# Designing a minibinder against a putative pre-16S rRNA nuclease

The target was a putative pre-16S rRNA nuclease from a bacterium of the class Gammaproteobacteria. Its binding site ran along a helix and the neighboring loops, with a tyrosine at one end and a cluster of positively charged side chains at the other.

Target sequence: MKEVRTVLAFDFGLKRIGIAAGDTVTATAAPRPAAAVHQSGPDWQAIGREVRALGPRRLVVGAPYNADGSPGALAPAARRFAAELERRFGLPVEMVDERYSSVEASAALKARRASGGRRRRIQREDIDSTAAAIILERWFAGEGQ

Starting binder, 67 residues: SDAMLRILFREFMRAKTPEAKEKAFLKFRRYLKEQAKKTKDPDDKFLYEQITIHLEKTVAEERRRNQ

Backbone model:
């Protein structure tokens, strides 16, 4: 129970990678700053800072499925990213269904604006990190088995 | 406040047959485009547009693969 407390989730994309952190005890997830993807590949220094700062014992990557459950166009790249995460950080990596997570993230941000309180302009990166948080919530719910 | 958004998204996700999925997609997309057109707040408009883009991209990928 106490051995797996902090988990990081990643919403892999060709230009940006959404990041979220979660707590297995409370089953909560929150967005973290997204990482860029440069010509040379992901910003591994930014990802490494999150991993070292938060000390996760497990990593989660969204699996880009099509609506019918088949692997999406980005699935090979997402699997390569997951393998690189495991290689670089020595942590177990799980894949979780991310279908429509960007739709859900955008809808969640829209609902929070309707409740008031936010003033900052919504950026594309906010959607990415919110999608990563949704991916992590799916992992907590067991949808990533 | 935007309960219709949640309802239409849920209907789309729950649709099981290709016919039901298509009907739910068209209904959801129509709503999103109407809201984007009517909404004056640029962040709300941006979010409706992003939902539409992601929805259409996913459905188009599925259609291309199934042809």
């Amino acid at each position: 129970m106490k051995e797996v407390r902090t988990v990081l989730a990643f919403d892999f994309g060709l230009k940006r990678i959404g990041i979220a952190a979660g707590d297995t005890v409370t089953a909560t997830a929150a967005p973290r700053p997204a990482a860029a993807v440069h010509q040379s590949g992901p910003d591994w220094q930014a990802i490494g800072r999150e991993v070292r700062a938060l000390g996760p014992r497990r990593l989660v990557v969204g699996a880009p499925y099509n609506a019918d459950g088949s692997p999406g166009a980005l699935a090979p790249a997402a699997r390569r990213f997951a393998a690189e995460l495991e290689r670089r950080f020595g942590l177990p990596v799980e894949m979780v269904d991310e279908r429509y997570s960007s739709v859900e993230a955008s809808a969640a941000l829209k609902a929070r604006r309707a409740s008031g309180g936010r003033r900052r302009r919504i950026q594309r990166e906010d959607i990415d990190s919110t999608a990563a948080a949704i991916i992590l919530e799916r992992w907590f719910a067991g949808e990533g088995q | 406040s935007d309960a219709m958004l949640r309802i239409l998204f849920r209907e789309f996700m729950r649709a099981k047959t290709p016919e039901a999925k298509e009907k739910a997609f068209l209904k959801f997309r129509r709503y999103l485009k109407e809201q984007a057109k009517k909404t004056k707040d640029p962040d709300d408009k941006f979010l409706y547009e992003q939902i539409t883009i992601h929805l259409e991209k996913t459905v188009a990928e599925e259609r291309r693969r199934n042809q």

The binder had three helices, of which the first and third supplied most of the interface. Each design was made from the running best, initially the starting binder, and compared with it. All structures and outcomes came from building and evaluating computer models, not from measurements.

## Helix 3 and its neighbors along the target helix

The first design carried His54→Leu, and its predicted affinity was lower than that of the start. In binder helix 3, His54 had rested against target Ser102, whereas the leucine variant could not be placed on the target with confidence. A polar ring may suit the neighborhood of a serine hydroxyl better than a purely nonpolar side chain does.

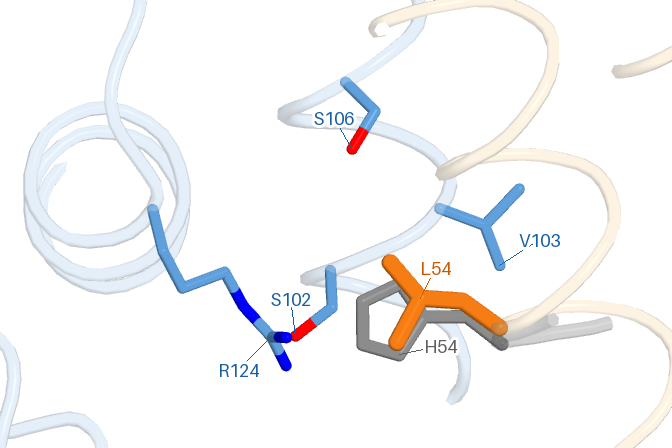
His54→Leu near target Ser102, Val103, Ser106 and Arg124, with the old side chain gray, the new one orange and target residues blue. Throughout, dashed lines are the polar contacts of just the one model drawn; the text follows the consensus of the predictions, so the two can differ.

Asp44→Trp, near the beginning of helix 3, was expected to reduce affinity. The aspartate had lain against target Lys110 and formed a salt bridge with target Arg113. No reliable complex emerged for the variant, but replacing a small anion with a bulky neutral ring plausibly sacrificed charge pairing.

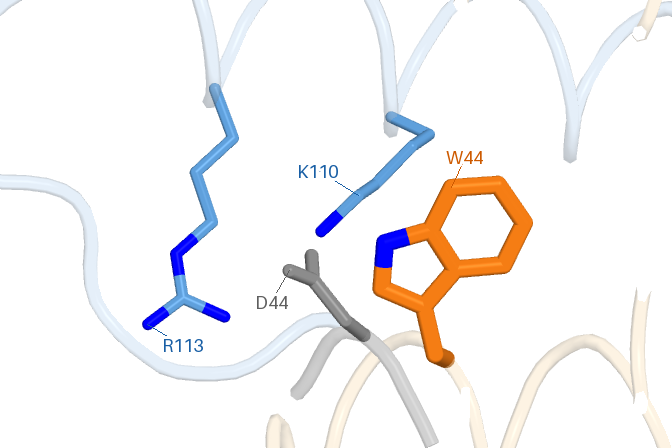
Asp44→Trp beside target Lys110 and Arg113.

The double edit Ile51→Leu/Glu62→Met scored below the running best. Binder Ile51 had fitted against target Ser106 and Ala107, while binder Glu62 had met target Ala67. One edit moved a side-chain branch and the other removed a charge. With the new binding arrangement uncertain, neither could be singled out.

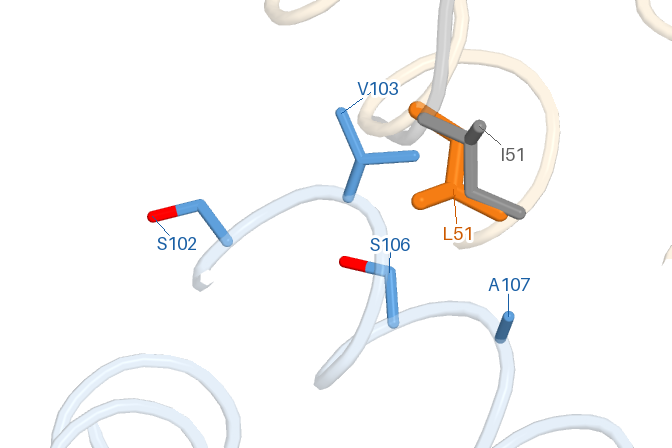
Ile51→Leu, overlaid on the earlier pose, with target Ser102, Val103, Ser106 and Ala107.

With Asp44→His, predicted affinity decreased. The model left the histidine's contacts unresolved. Histidine is smaller than tryptophan and more polar, yet it likewise lacks the negative charge that had paired with target Arg113. The two results together suggested that charge mattered here, beyond any problem of bulk.

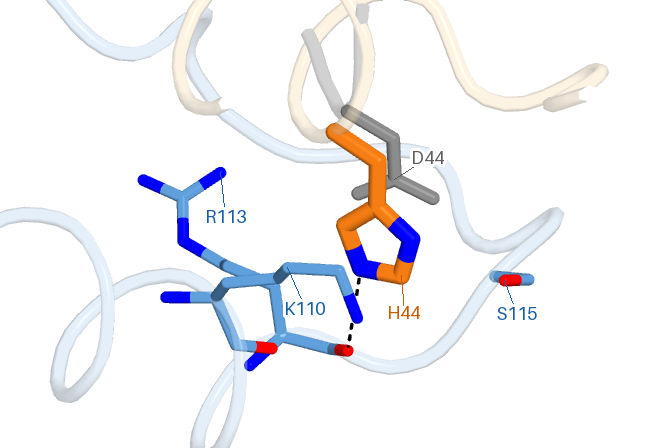
Asp44→His near target Lys110, Arg113 and Ser115.

Met13→Phe/Gln50→Phe was expected to hurt binding. Met13, in binder helix 1, had touched target Tyr100, and Gln50, in helix 3, had touched target Ile127. Both partners can in principle pack with a phenyl ring, but the variant had no dependable placement, and the old contacts did not reveal which edit was responsible.

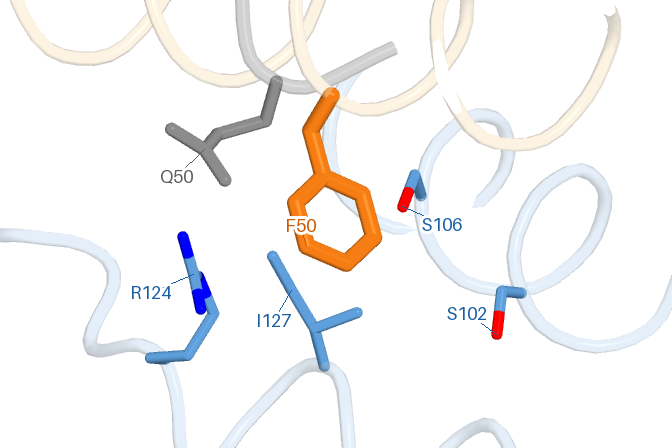
Gln50→Phe among target Ser102, Ser106, Arg124 and Ile127.

Predicted affinity was lower for Ile51→Glu. The isoleucine had offered a nonpolar surface to target Ser106 and Ala107, and where glutamate would sit remained unclear. Burying a carboxylate against these uncharged residues would probably strip away its water without supplying a countercharge.

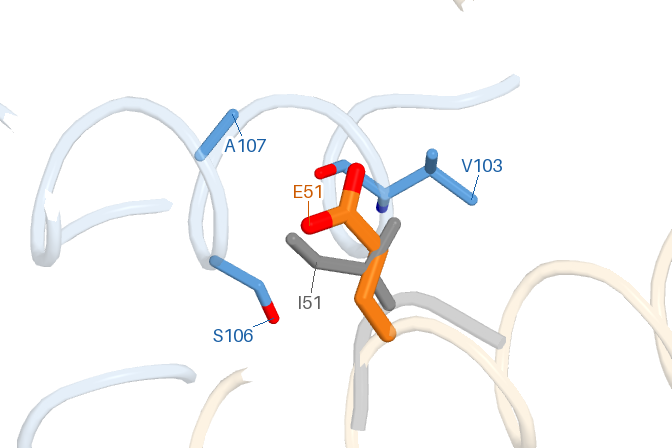
Ile51→Glu facing target Val103, Ser106 and Ala107.

## The basic patch and the adjoining nonpolar surface

The design with Leu47→Lys scored below the running best. From binder helix 3, Leu47 had nestled among target Ser106, Leu109, Lys110, Ile122 and Ile127, spanning the target helix and the segment beyond it. The variant gave no convincing complex. Lysine presumably matched this largely nonpolar surface poorly and brought positive charge into an already basic region.

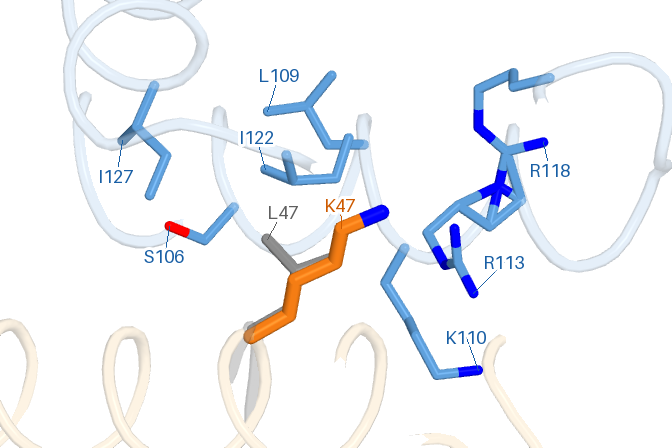
Leu47→Lys, overlaid on the earlier pose, near target Leu109, Lys110, Arg113, Ile122 and Ile127.

Asp41→Pro, in the binder loop before helix 3, left predicted affinity about the same. The aspartate had formed a salt bridge with target Arg113, which proline only grazed. That bridge may have been dispensable because binder Asp43 and Asp44 also paired with this arginine. The edit was not carried forward.

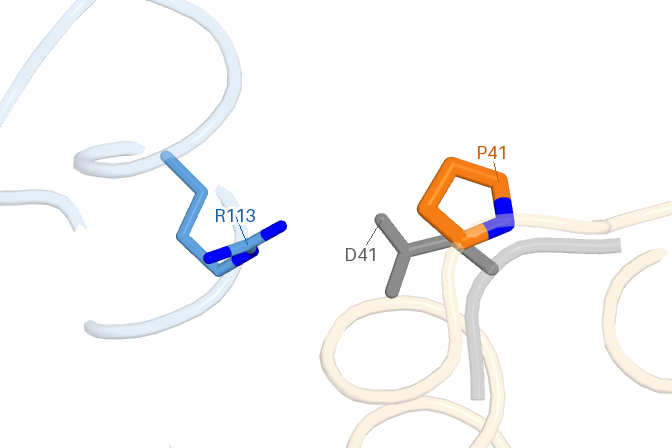
Asp41→Pro beside target Arg113.

For Phe12→Leu/Leu47→Ser, predicted affinity decreased. Binder Phe12 had leaned on target Tyr100, and binder Leu47 had covered the surface around target Leu109 and Ile122. Both replacements were smaller, so lost packing was a reasonable explanation, although the bound geometry was uncertain and the two effects could not be separated.

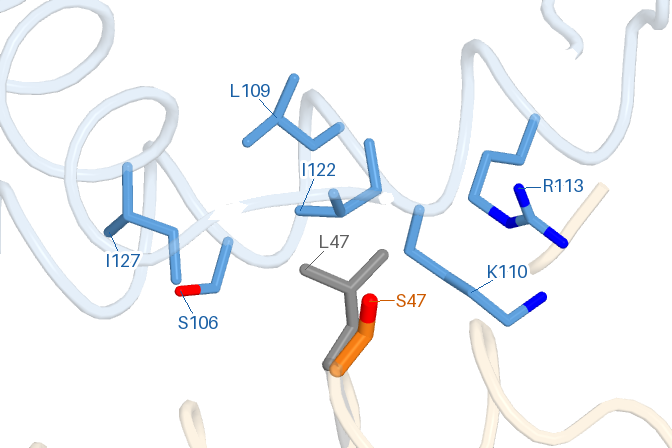
Leu47→Ser, overlaid on the earlier pose, near target Ser106, Leu109, Lys110, Ile122 and Ile127.

Phe46→Gly was expected to reduce affinity. The binder's ring had covered target Ile122 and Ile127, and the model found no clear fit without it. Glycine has no side chain to bury and tends to destabilize helices, so the edit may have weakened both the interface and helix 3.

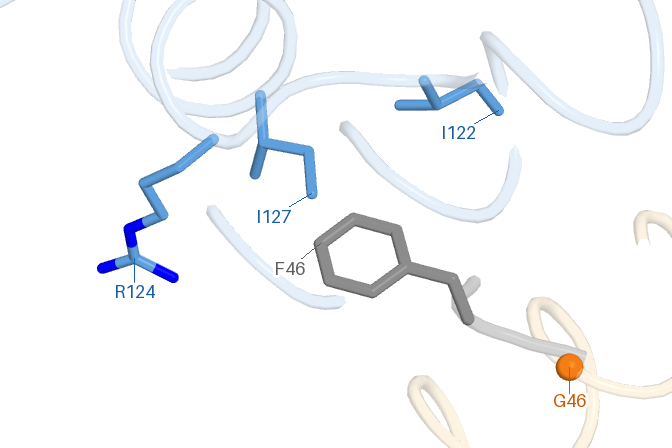
Phe46→Gly opposite target Ile122, Arg124 and Ile127.

## The end of helix 3 and the face of helix 1

The binder edit Asn66→Lys scored about level with the running best and was not kept. The asparagine had only brushed target Asp68, and lysine found no lasting partner despite its complementary charge. Elsewhere, binder Pro42 gained contact with target Arg121, while binder Glu62 lost contact with target Ala67.

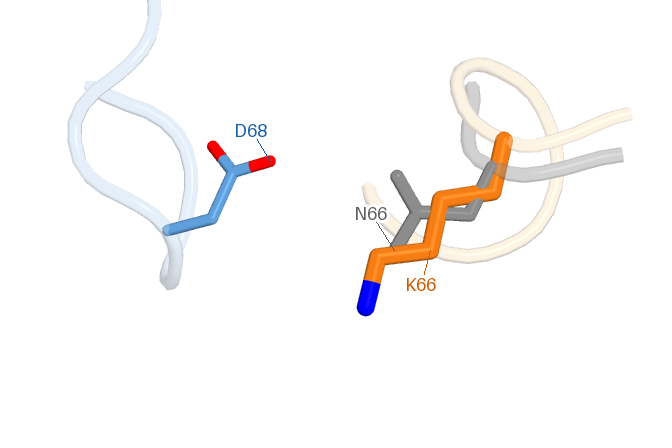
Binder Asn66→Lys near target Asp68.

With Arg6→Leu/Met13→Phe, predicted affinity increased, and this design became the running best. Binder Arg6 had made no consistent target contact, whereas leucine reached target Ala111. Phenylalanine kept the methionine's contact with target Tyr100. Binder Asp2 and His54 also gained packing against target Ala114 and Val103, respectively, and binder Lys21 formed a hydrogen bond to target Tyr100.

Added nonpolar contact, less positive charge near a basic surface and aromatic pairing could all have contributed, but neither edit was tested alone. Phe13 had now appeared in designs with opposite outcomes, which showed the risk of judging an edit from a single combination.

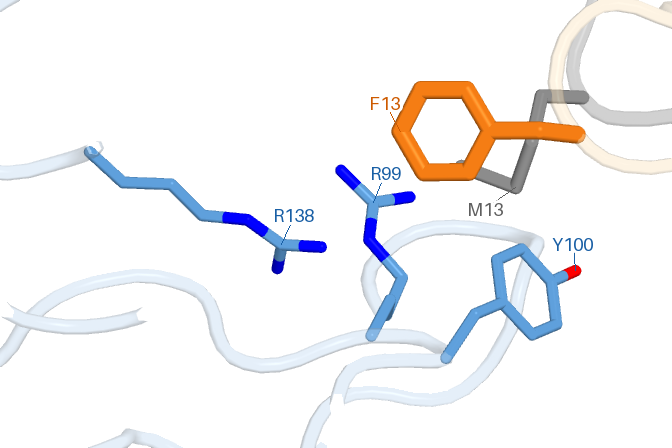
Met13→Phe with target Arg99, Tyr100 and Arg138.

## The central face of the target helix

On this new background, Leu47→Gln gave a much lower predicted affinity. Leucine had packed against target Leu109, Lys110 and Ile122, while the glutamine variant could not be positioned reliably. Because glutamine is neutral, charge repulsion alone could not account for the results at this position. Loss of hydrophobic packing fitted the lysine, serine and glutamine designs alike.

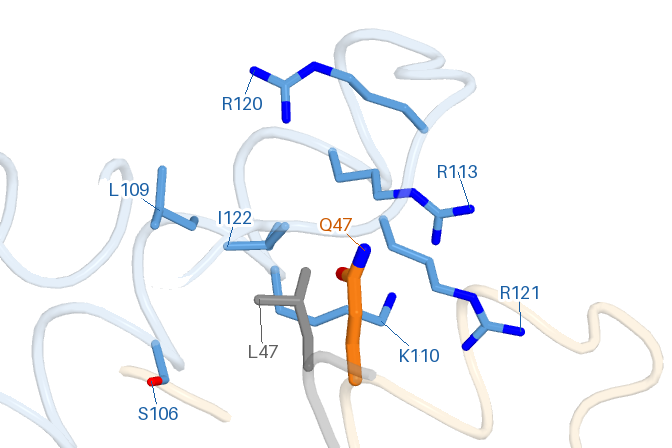
Leu47→Gln among target Ser106, Leu109, Lys110, Arg113 and Ile122.

Phe9→Leu, in binder helix 1, made little difference to predicted affinity. The ring had pressed against target Val103 and Glu104, whereas leucine only skimmed Val103 and Ala107. Binder Asp2 also lost its packing with target Ala114, and binder Lys21 its hydrogen bond to target Tyr100. The thinner contacts did not explain the even outcome. Phe9 was retained.

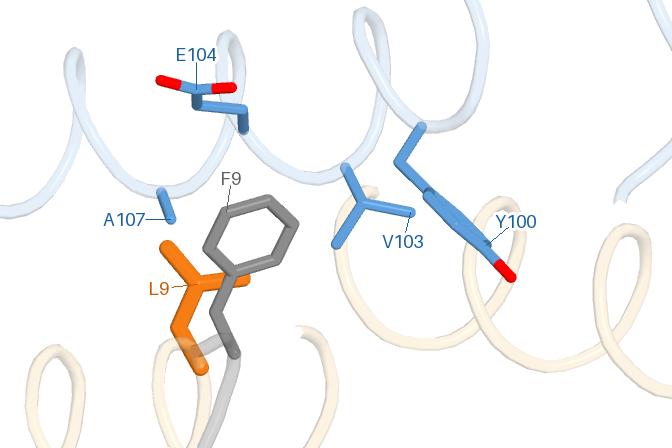
Phe9→Leu near target Tyr100, Val103, Glu104 and Ala107.

Asp44→Trp was tried again, now alongside binder Leu6 and Phe13, and scored far below the running best. As before, the aspartate had touched target Lys110 and paired with target Arg113, and the tryptophan variant had no well-defined bound arrangement. The helix 1 edits apparently had not made this acidic residue expendable.

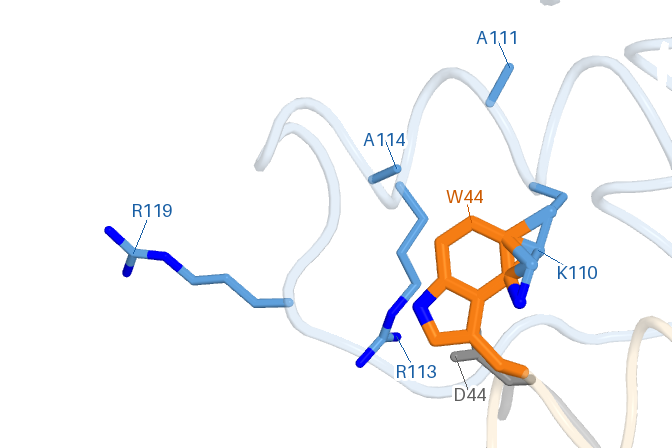
Asp44→Trp with target Lys110, Ala111, Arg113, Ala114 and Arg119.

## The tyrosine loop

Thr58→Glu, in binder helix 3, was expected to enhance affinity greatly and was carried forward. Threonine had rested against target Tyr100. Glutamate preserved that packing and added a hydrogen bond to the tyrosine's backbone. Binder Asp44 also gained a salt bridge with target Lys110, while binder Lys21 lost its hydrogen bond to Tyr100.

A carboxylate is a good acceptor for a backbone NH, and the longer side chain probably provided the reach needed to anchor this loop. Glutamate had been predicted to hurt at binder position 51, so its value seemed to depend on having a suitably placed partner.

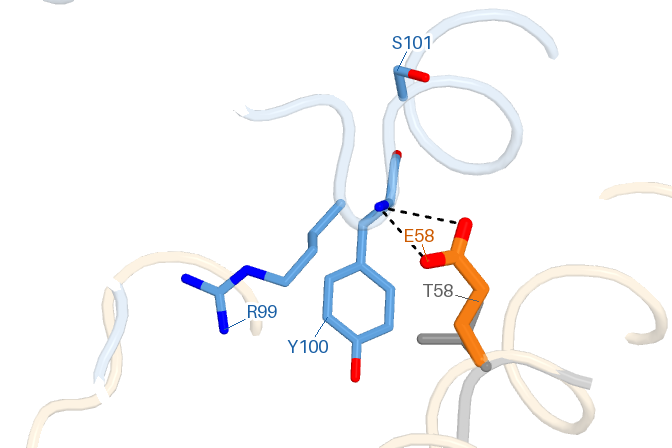
Thr58→Glu beside target Arg99, Tyr100 and Ser101.

## Helices 1 and 3 at the basic patch

Predicted affinity was higher with Leu5→Pro, which joined the running best. Proline touched target Ala107 and Lys110, just as leucine had. The gains lay elsewhere: binder Asp2 formed a backbone-to-backbone hydrogen bond with target Ala111, and binder Leu55 met target Val103. Proline is often tolerated in the first turn of a helix, and its rigidity may have helped orient the binder's amino terminus.

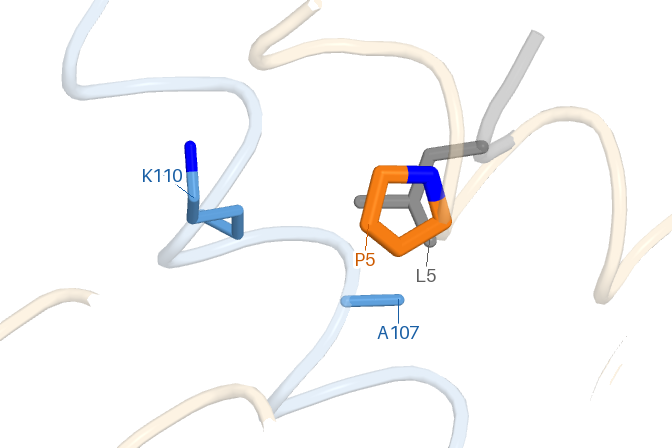
Leu5→Pro against target Ala107 and Lys110.

Asp43→Trp/Glu62→Tyr sharply decreased predicted affinity. Binder Asp43 had formed salt bridges with target Arg113 and Arg121 and a hydrogen bond to the backbone of target Ile122, but tryptophan merely lay against Arg121. At binder position 62, tyrosine still touched target Ala67 but lost the glutamate's packing and hydrogen bond with target Tyr100.

The backbone bond from binder Asp2 to target Ala111 also disappeared, as did the contacts of binder Phe46 with target Ile127 and binder Val59 with target Tyr100. Both ends of the interface were disturbed, so the cost could not be assigned to one edit.

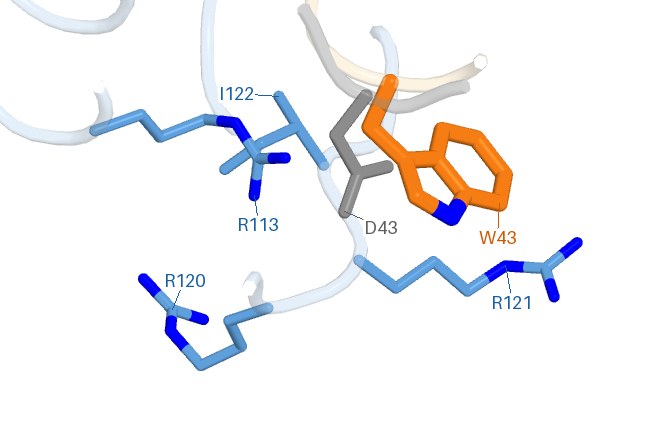
Asp43→Trp among target Arg113, Arg120, Arg121 and Ile122.

Asp43→Lys/Asp44→Trp was expected to hurt binding severely. Between them, the two binder aspartates had paired with target Lys110, Arg113 and Arg121. The variant yielded no trustworthy complex, but removing both negative charges and adding a positive one probably turned local attraction into repulsion.

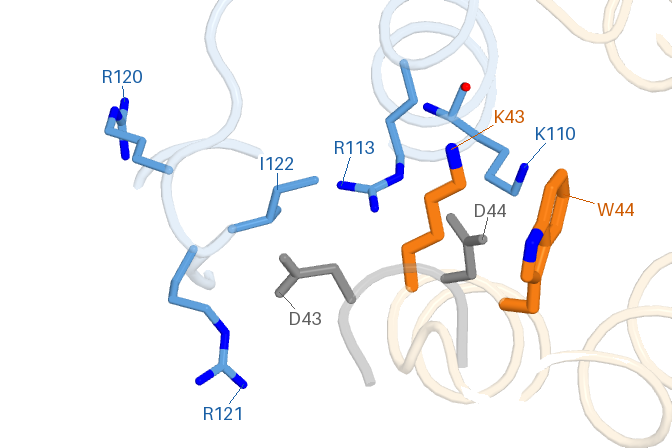
Asp43→Lys/Asp44→Trp, overlaid on the earlier pose, near target Lys110, Arg113, Arg120, Arg121 and Ile122.

## The whole interface

The best design overall carried Leu5→Pro/Arg6→Leu/Met13→Phe/Thr58→Glu. Its predicted affinity was far higher than that of the start, and its interface was modelled with confidence. In this complex, binder Leu6 lay against target Ala107 and Ala108.

Final binder sequence: SDAMPLILFREFFRAKTPEAKEKAFLKFRRYLKEQAKKTKDPDDKFLYEQITIHLEKEVAEERRRNQ

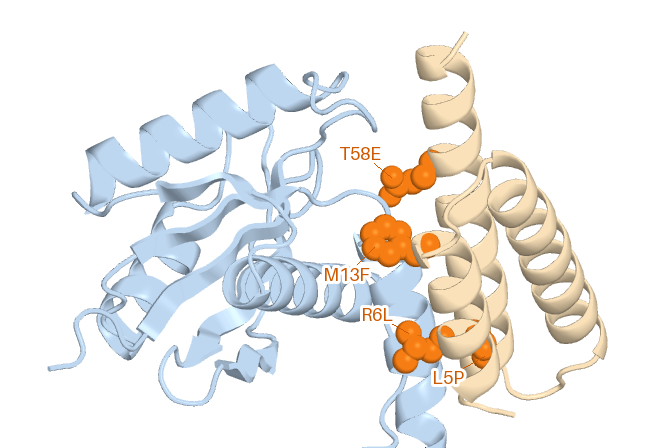
The final complex, with the target pale blue, the binder pale orange and side chains that differ from the start as orange spheres.

At the target's basic patch of Lys110, Arg113 and Arg121, the predictions favored aspartates at binder positions 43 and 44, although position 43 was only edited in combinations. Beside these charges they favored hydrophobic packing from binder Phe46, Leu47 and Ile51, with histidine preferred over leucine at position 54.

Around target Tyr100, they favored a glutamate at binder position 58 that could reach the backbone, in a setting of binder phenylalanines and a hydrogen bond from Glu62. In binder helix 1, they favored proline at position 5 and the combination of Leu6 with Phe13. Binder positions 9, 41 and 66 each tolerated the one replacement tried. The edits to avoid, according to the predictions, were those that replaced the helix 3 aspartates with neutral or positive residues, stripped away the Phe46 ring, or put polar or charged side chains at the nonpolar positions 47 and 51.